# Changing a nanobody against an archaeal nucleotidyltransferase domain protein

The target is a nucleotidyltransferase domain protein from Archaea.

Target sequence: MSFNLNKELELIKKIKGFEHVRFIFLYGSTATGSAMKDSDIDIGIYYEGPENEASKFRLKVLIELASDKYDVKIFQQLPLYIKKEVIKGKLIYSNDLSFVNEVALDTIKDFNYFKKYYYDYIGLEMIT

Starting nanobody, numbered sequentially rather than by an antibody scheme: EVQLVESGGGLVQAGGSLRLSCVASGIDFEDDILAWYRQPPGNERDWVATIHLDSKQYADSVKGRFTVSRDNAKNTLYLQMNSLEPEDTATYYCWDLQNEIWGQGTLVTVSS

Backbone model:
């Protein structure tokens, strides 16, 4: 699958506040190649800054893309299981690949801890 | 079965070179974010280099000496290590982020 967001990324780069963006992922069914033709395009943005500024940036992105086919989320504001889905998607942009790895490894670690705790709580063990 | 297998490690004198390979089976790398990490004896695993598409980034300690590359036709990630120093002694691991998988590692020993 060779879906890309080059035109969209160029628009996003022009938005005031983009200097705070650390990475952007395409995720969900579009990223995995299982998208139906009327599926949303799911975009996850890591915005380094206060929550309200990140939310304003998200709205500016939606306005600039000018289409309801895009679903834009701020990575730091997502539930853990969605963060896990985002980092397994397709990286569209980053200003520091080592930061992407760091955040991804932390997310995986947190998710695996949650999964282990949940299995202990219900008495289910991993079968190897 | 999904796995990553590193090879190319060994004993080398300071100033020497090695090329490490990481071959994937059960998956295709495609446009995955791939990285090399290393674990020096008695220490934690440190980041070395990352490659995504044509973008490459290196830890400061290896910049200019190491080169990461990939060959998707061979489903292989490479690390070319030049001007090796004793401080580069470590077990080197490859990592595929999208598949959340580490290789088993290959040991590199740099003697003074």
């Amino acid at each position: 699958m060779s879906f890309n967001l080059n035109k969209e990324l160029e628009l996003i780069k022009k938005i005031k506040g983009f200097e705070h963006v650390r990475f952007i992922f395409l995720y969900g069914s579009t990223a995995t190649g299982s998208a139906m033709k009327d599926s949303d395009i799911d975009i996850g943005i890591y915005y380094e800054g206060p929550e309200n500024e990140a939310s304003k940036f998200r709205l500016k992105v939606l306005i600039e893309l000018a289409s309801d086919k895009y679903d834009v989320k701020i990575f730091q504001q997502l539930p853990l299981y969605i963060k896990k889905e985002v980092i397994k998607g397709k990286l569209i942009y980053s200003n520091d690949l080592s930061f992407v790895n760091e955040v991804a490894l932390d997310t995986i670690k947190d998710f695996n801890y949650f999964k282990k705790y949940y299995y202990d709580y219900i008495g289910l063990e991993m079968i190897t | 079965e999904v796995q990553l297998v590193e090879s190319g490690g060994g004993l080398v004198q300071a100033g020497g070179s090695l090329r490490l390979s990481c071959v994937a089976s059960g998956i295709d790398f495609e446009d995955d974010i791939l990285a090399w990490y290393r674990q020096p004896p008695g220490n934690e695993r440190d980041w070395v280099a990352t490659i995504h598409l044509d973008s490459k980034q290196y830890a400061d300690s290896v910049k200019g000496r190491f080169t990461v590359s990939r060959d998707n036709a061979k489903n292989t990630l490479y690390l070319q290590m030049n001007s090796l120093e004793p401080e580069d002694t470590a077990t080197y691991y490859c990592w595929d982020l999208q598949n959340e998988i580490w290789g088993q590692g290959t040991l590199v020993t740099v003697s003074s």

Nothing here is measured; every structure and every outcome is a computed prediction.

## Step 1: D31M

The binder's D31, in CDR1, rests against target K90 and forms a salt bridge with it. With D31M, predicted binding comes out weaker than for the starting design, which remains the incumbent, the best design so far.

M31 finds no lasting partner, and binder W95 and E100 lose contact with target I108 and K84, respectively. The likely cost is the salt bridge, which neutral methionine cannot form.

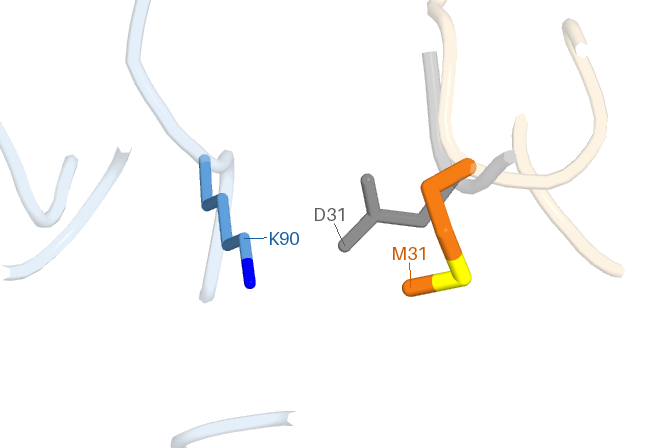
D31M beside target K90, with the old side chain in gray, the new one in orange and the target in blue. Dashes in these pictures mark polar contacts in a single prediction; a bond that most other predictions lack is treated as absent in the text.

## Step 2: I33Y

Binder I33, also in CDR1, sits against the hydrophobic strand residues F25 and L91 of the target. When I33Y is introduced, the modelled complex is far weaker, and the change is dropped.

The variant cannot be placed reliably, so its contacts are unknown. Tyrosine may be too large or too polar for this patch.

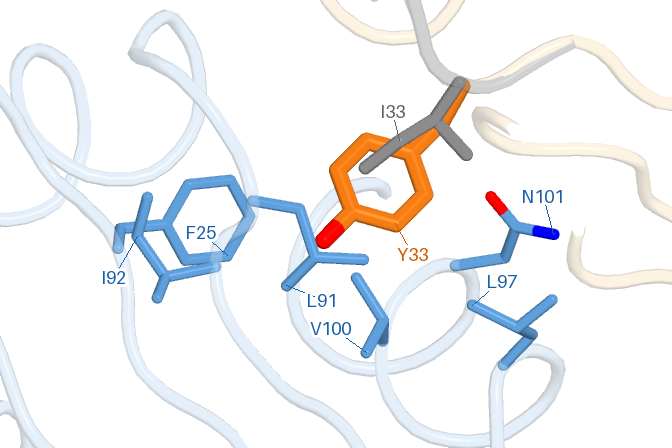
I33Y laid onto the incumbent's pose, near target F25, L91 and V100.

## Step 3: A35L+L97N

Binder A35 in CDR1 only grazes target N101, while binder L97 in CDR3 lies against target A104. Predicted affinity following A35L+L97N turns out much lower, and neither change is kept.

No dependable binding geometry emerges. Leucine could crowd the interface and asparagine removes hydrophobic surface, but their effects cannot be separated.

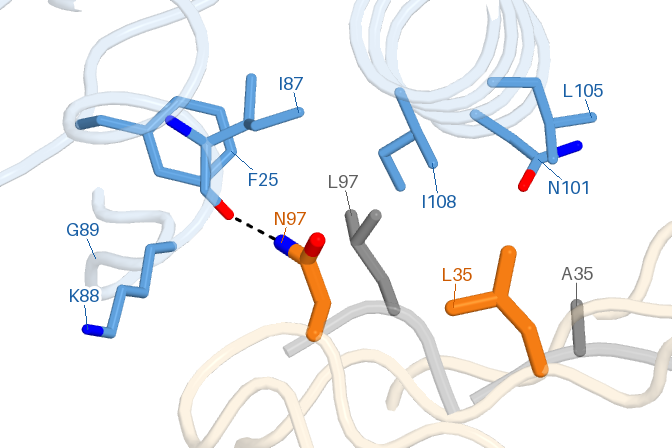
A35L+L97N with target F25, I87, N101 and L105.

## Step 4: S55L

In CDR2, binder S55 just reaches the target's L97. The predicted effect of S55L on binding is negligible, so the incumbent stays.

Leucine also only brushes target L97, which suggests that its extra hydrophobic surface goes unused. Elsewhere, binder T50 and W95 settle against target N101, and W95 leaves target I108.

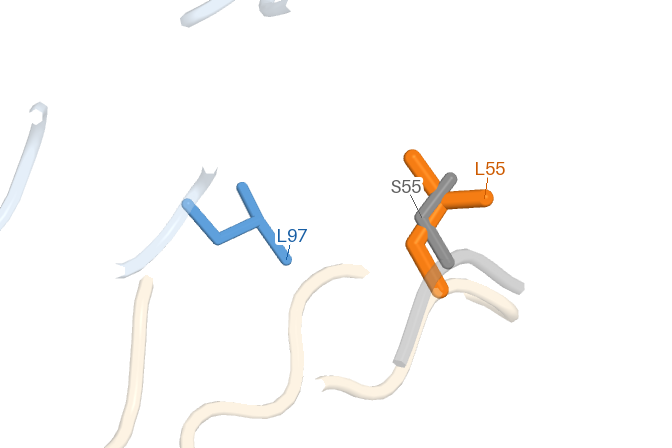
S55L beside target L97.

## Step 5: I33G+T50A

Binder I33 covers target F25 and L91, and binder T50 in CDR2 touches target L97 and hydrogen-bonds to target N101. With I33G+T50A, computed binding comes out far weaker than for the incumbent, and the pair is discarded.

The model offers no trustworthy pose. Both changes shorten contacting side chains and probably leave gaps, though either could dominate the loss.

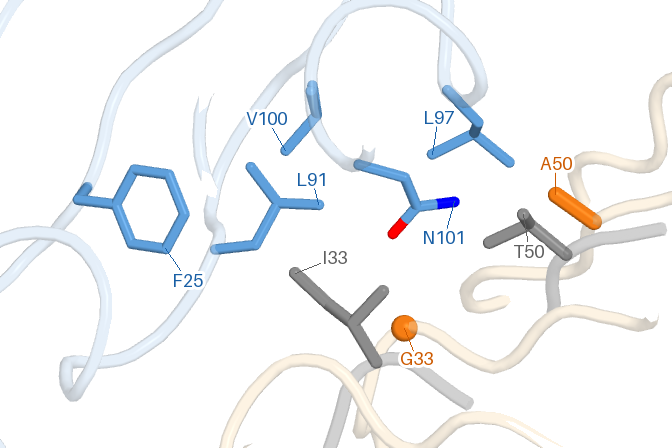
I33G+T50A with target F25, L91, L97 and N101.

## Step 6: I33F+W95V

Binder I33 meets target F25 and L91, while binder W95 in CDR3 leans on the helix residues L105 and I108 of the target. When I33F+W95V is introduced, the predicted complex is much weaker, and the incumbent stands.

Again the binder's placement is uncertain. A ring may crowd position 33, valine may cover too little of the helix, or both.

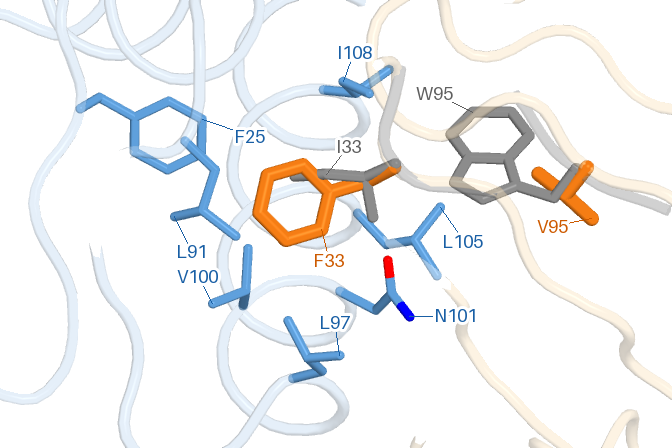
I33F+W95V laid onto the incumbent's pose, with target F25, L91, L105 and I108.

## Step 7: L97G

Glycine removes the side chain with which binder L97 touches target A104. Predicted affinity following L97G turns out lower, so leucine stays.

G97 makes only a glancing contact with target I87, and nearby binder W95 and Q98 lose their packing against target I108 and K88, respectively. A side chain here probably fills space and helps steady CDR3.

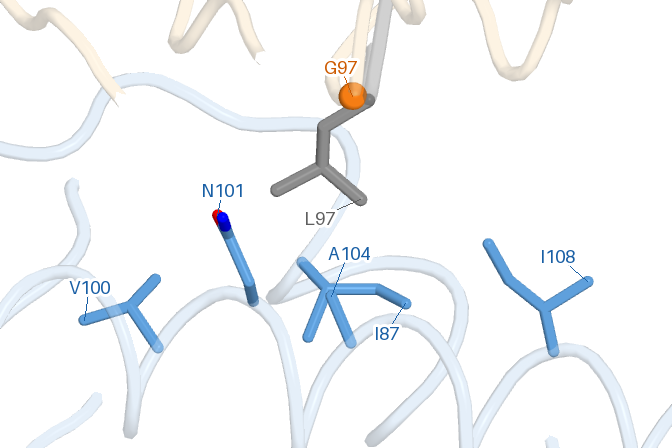
L97G with target I87, N101, A104 and I108.

## Step 8: S55N

Binder S55, at the fringe of target L97, becomes a somewhat larger polar residue. In the model, S55N leaves target engagement comparable to the incumbent's, and it is not adopted.

Asparagine skims target L97 as serine does, apparently without reaching a hydrogen-bond partner.

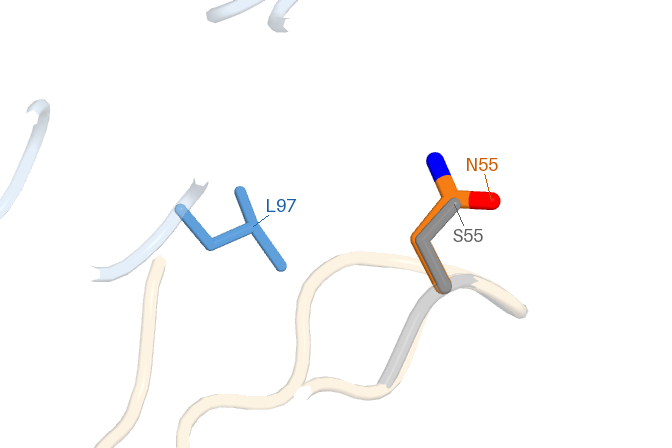
S55N beside target L97.

## Step 9: S55R+E100L

Binder S55 scarcely meets target L97. Binder E100, in CDR3, lies against target K84, K88 and I108 and forms salt bridges with both lysines. With S55R+E100L, predicted binding comes out stronger, and this design becomes the incumbent.

R55 hydrogen-bonds to both the backbone and side chain of target S94 and lies along target L97. L100 gives up the salt bridges but keeps all three neighbors, plausibly because lysine's long hydrocarbon stem offers a surface for leucine. This step alone cannot divide the credit between the changes.

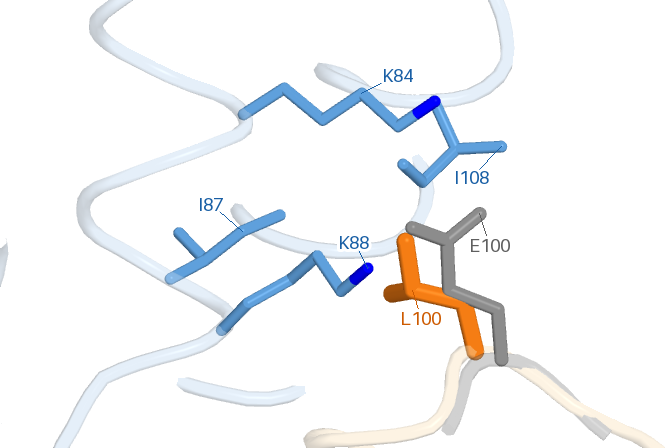
E100L among target K84, I87, K88 and I108.

## Step 10: K56T

Binder K56, in CDR2, has no persistent contact with the target. When K56T is introduced, the modelled complex is about as tight as before, and lysine is retained.

Threonine finds no partner either, which probably explains the indifference.

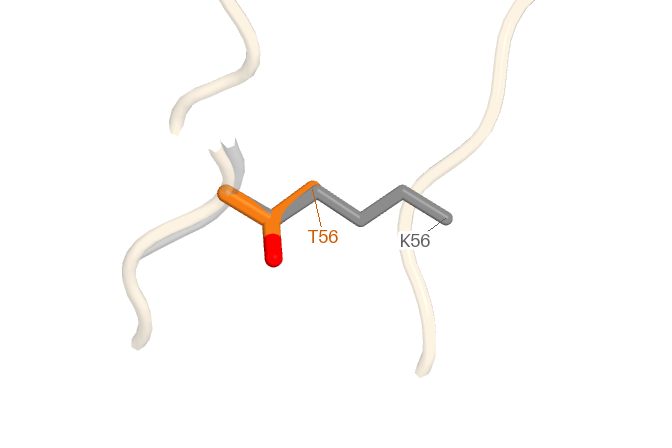
K56T, with no target residue close enough to be drawn.

## Step 11: A35V+L97R

Binder A35 lightly touches target N101, and in the current incumbent binder L97 nestles against target I87, N101 and A104. Computed affinity following A35V+L97R turns out far lower, and both changes are rejected.

There is no reliable pose to inspect. Arginine may be hard to bury here. As in step 3, position 35 also grows, so crowding there is possible but unproven.

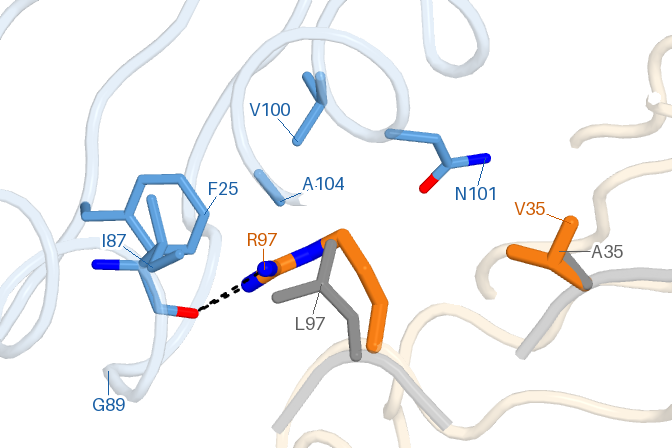
A35V+L97R with target F25, I87, N101 and A104.

## Step 12: I33F+L97N

Binder I33 contacts target F25 and L91, and binder L97 contacts target I87, N101 and A104. The predicted effect of I33F+L97N is a large reduction in binding, so the incumbent is unchanged.

F33 keeps target L91 but trades F25 for the target's L97, V100 and N101. N97 hydrogen-bonds to the backbone of target I87, while binder Q98 loses its own bond to that backbone. Every design with a ring at position 33 has fared badly, which casts suspicion on phenylalanine without clearing asparagine.

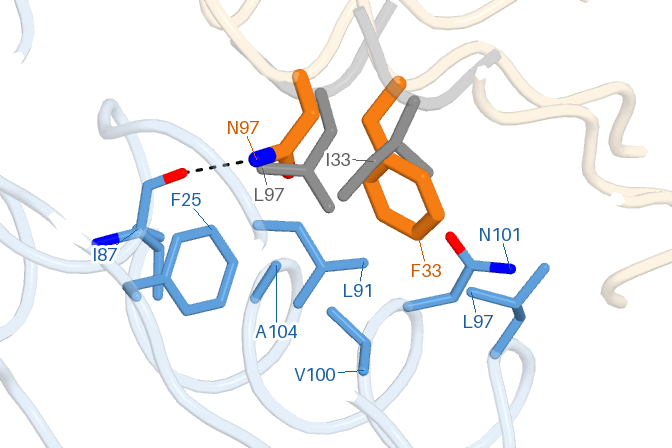
I33F+L97N with target F25, I87, L91, V100 and A104.

## Step 13: T50I

Binder T50 touches target L97 and makes a hydrogen bond to target N101. With T50I, modelled binding comes out stronger than for the incumbent, and the change is carried forward with R55 and L100.

I50 loses the hydrogen bond but fits against both target L97 and S98. Added packing seems to outweigh the bond, perhaps because a hydroxyl must shed water before it can bond across an interface.

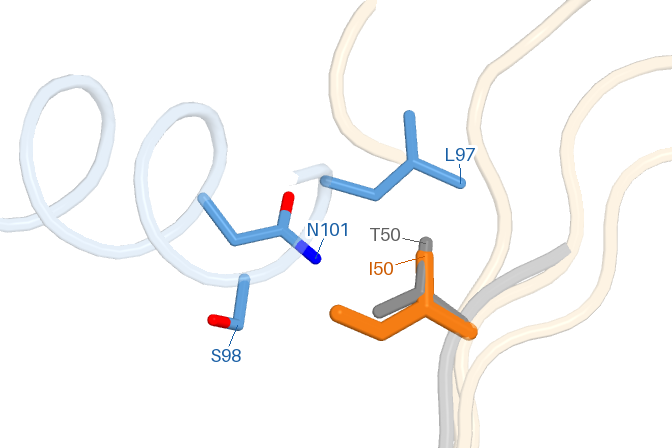
T50I with target L97, S98 and N101.

## Step 14: L97Q

Binder L97 makes packing contacts with target I87, N101 and A104. When L97Q is introduced, the predicted complex is tighter, and Q97 joins the incumbent.

Glutamine keeps the contact with target A104 and hydrogen-bonds to the backbone of target I87. Binder I33 and I50 also gain packing against target F25 and N101, respectively. Glutamine appears long enough both to fill the space and to make the bond. The shorter asparagine of step 12 bonds to the same backbone without packing against A104, although I33F clouds that comparison.

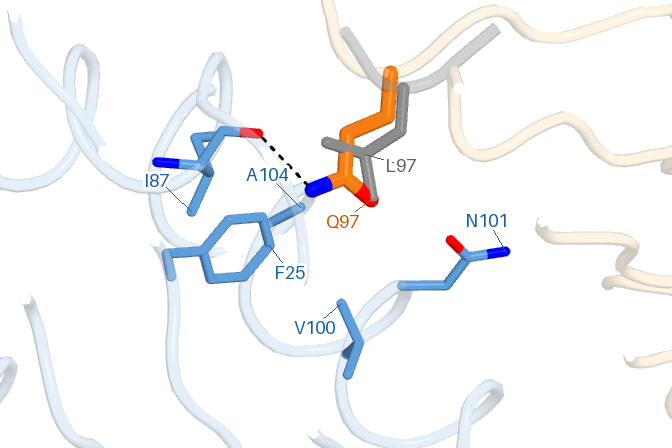
L97Q with target F25, I87, N101 and A104.

## Step 15: R55I

Binder R55 hydrogen-bonds to target S94 and runs alongside target L97. Predicted affinity following R55I turns out lower, so arginine stays.

Isoleucine preserves the contact with target L97 but cannot bond to S94. This suggests that arginine's polar tip contributes something packing alone does not replace.

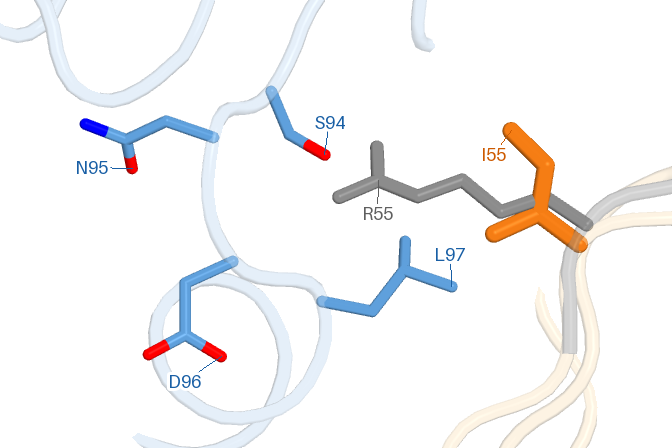
R55I with target S94, N95, D96 and L97.

## Step 16: R55L

Leucine now replaces the same binder arginine, with its contacts to target S94 and L97. The computed effect of R55L is reduced binding relative to the incumbent, which keeps R55.

The bonds to target S94 disappear, L55 hardly reaches target L97, and binder Q57 stops packing there too. Both hydrophobic replacements point to the value of reaching S94.

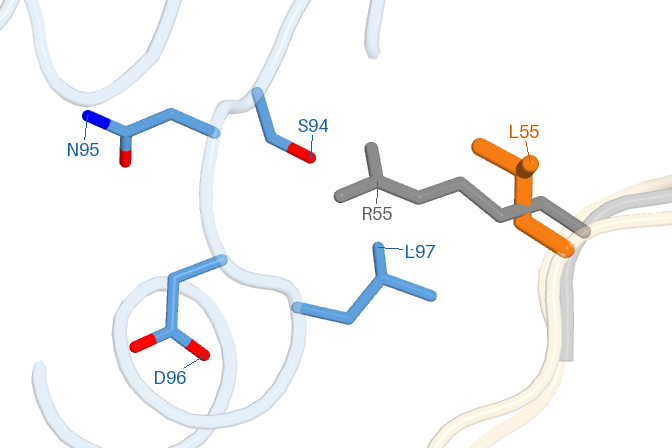
R55L with target S94, N95, D96 and L97.

## Step 17: L100K

Binder L100 sits among target K84, K88 and I108. With L100K, predicted binding comes out far weaker than for the incumbent, and leucine is kept.

K100 still touches target K88 and I108 but brings a positive charge close to target K84. Repulsion is the likely cause, since glutamate and leucine are both accommodated here. Added packing of binder D31 against target K90 and binder W95 against target I108 does not compensate.

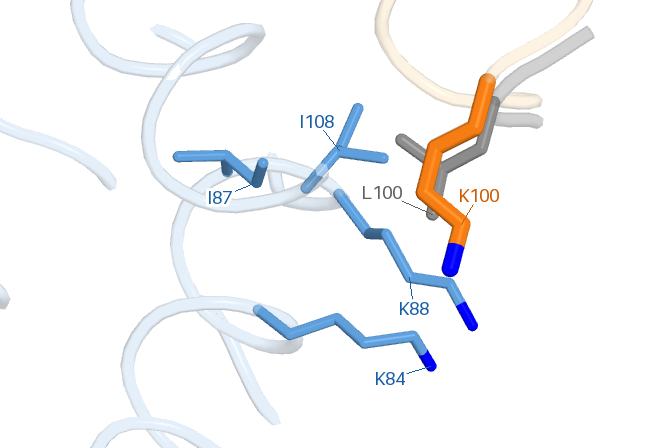
L100K among target K84, I87, K88 and I108.

## Step 18: D31E+I50T

Binder D31 forms a salt bridge with target K90, and binder I50 lies against target L97, S98 and N101. When D31E+I50T is introduced, the modelled complex is about as tight as before, so the incumbent holds.

E31 keeps the salt bridge and adds a hydrogen bond to target S2. T50 packs less widely but hydrogen-bonds to target N101, as binder Q97 now does too. These bonds may offset the loss of isoleucine, though D31E is not tested alone.

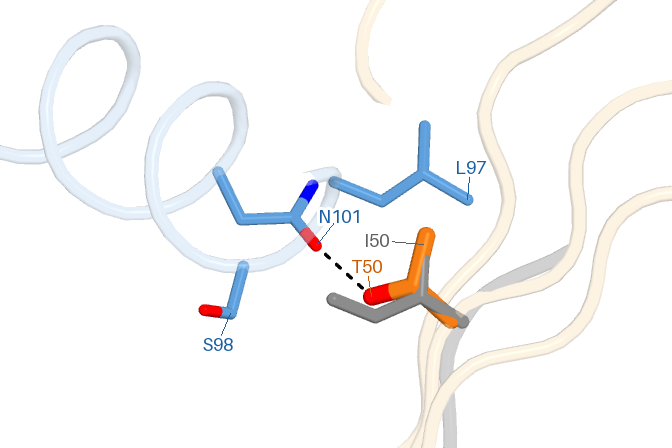
I50T with target L97, S98 and N101.

## The resulting design

The best design overall carries T50I+S55R+L97Q+E100L and is predicted to bind far better than the starting nanobody, with a confidently modelled interface.

Final sequence: EVQLVESGGGLVQAGGSLRLSCVASGIDFEDDILAWYRQPPGNERDWVAIIHLDRKQYADSVKGRFTVSRDNAKNTLYLQMNSLEPEDTATYYCWDQQNLIWGQGTLVTVSS

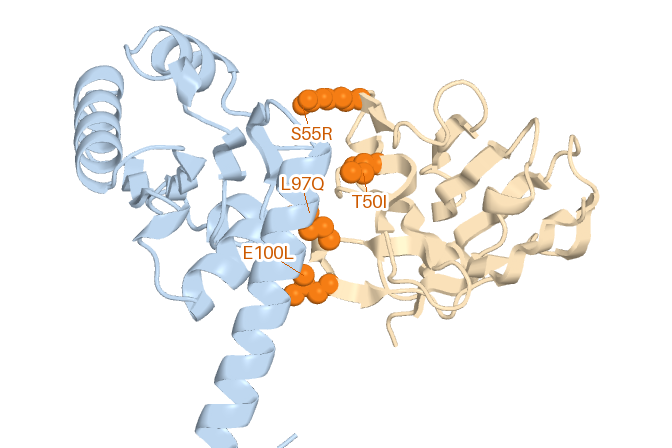
The whole final complex, with the target pale blue, the binder pale orange and the side chains of T50I+S55R+L97Q+E100L as orange spheres.

## What this target wants from a binder

The predictions favor well-fitted hydrophobic side chains. Binder I33 covers target F25 and L91, and binder I50 lies against target L97, S98 and N101, though threonine does about as well there when paired with E31. Binder L100 is accommodated between target K84, K88 and I108.

They also favor polar groups that reach specific partners: an acid at binder position 31 for target K90, arginine at 55 for target S94, and glutamine at 97 for the backbone of target I87.

Other modelled contacts are never tested individually. Binder Y37, W95 and W102 surround target L105, W47 meets target S98, and H52 touches target L91 and L97. Binder Q57 hydrogen-bonds along target D96 to S98, and binder Q98 to the backbone of target G89.

The predictions argue against tyrosine at binder position 33, lysine at 100, glycine at 97, methionine at 31, and a hydrophobic replacement for R55. Phenylalanine or glycine at 33, larger residues at 35, alanine at 50, valine at 95, and asparagine or arginine at 97 all deserve caution, but they appear only in paired changes, so their separate costs remain unknown.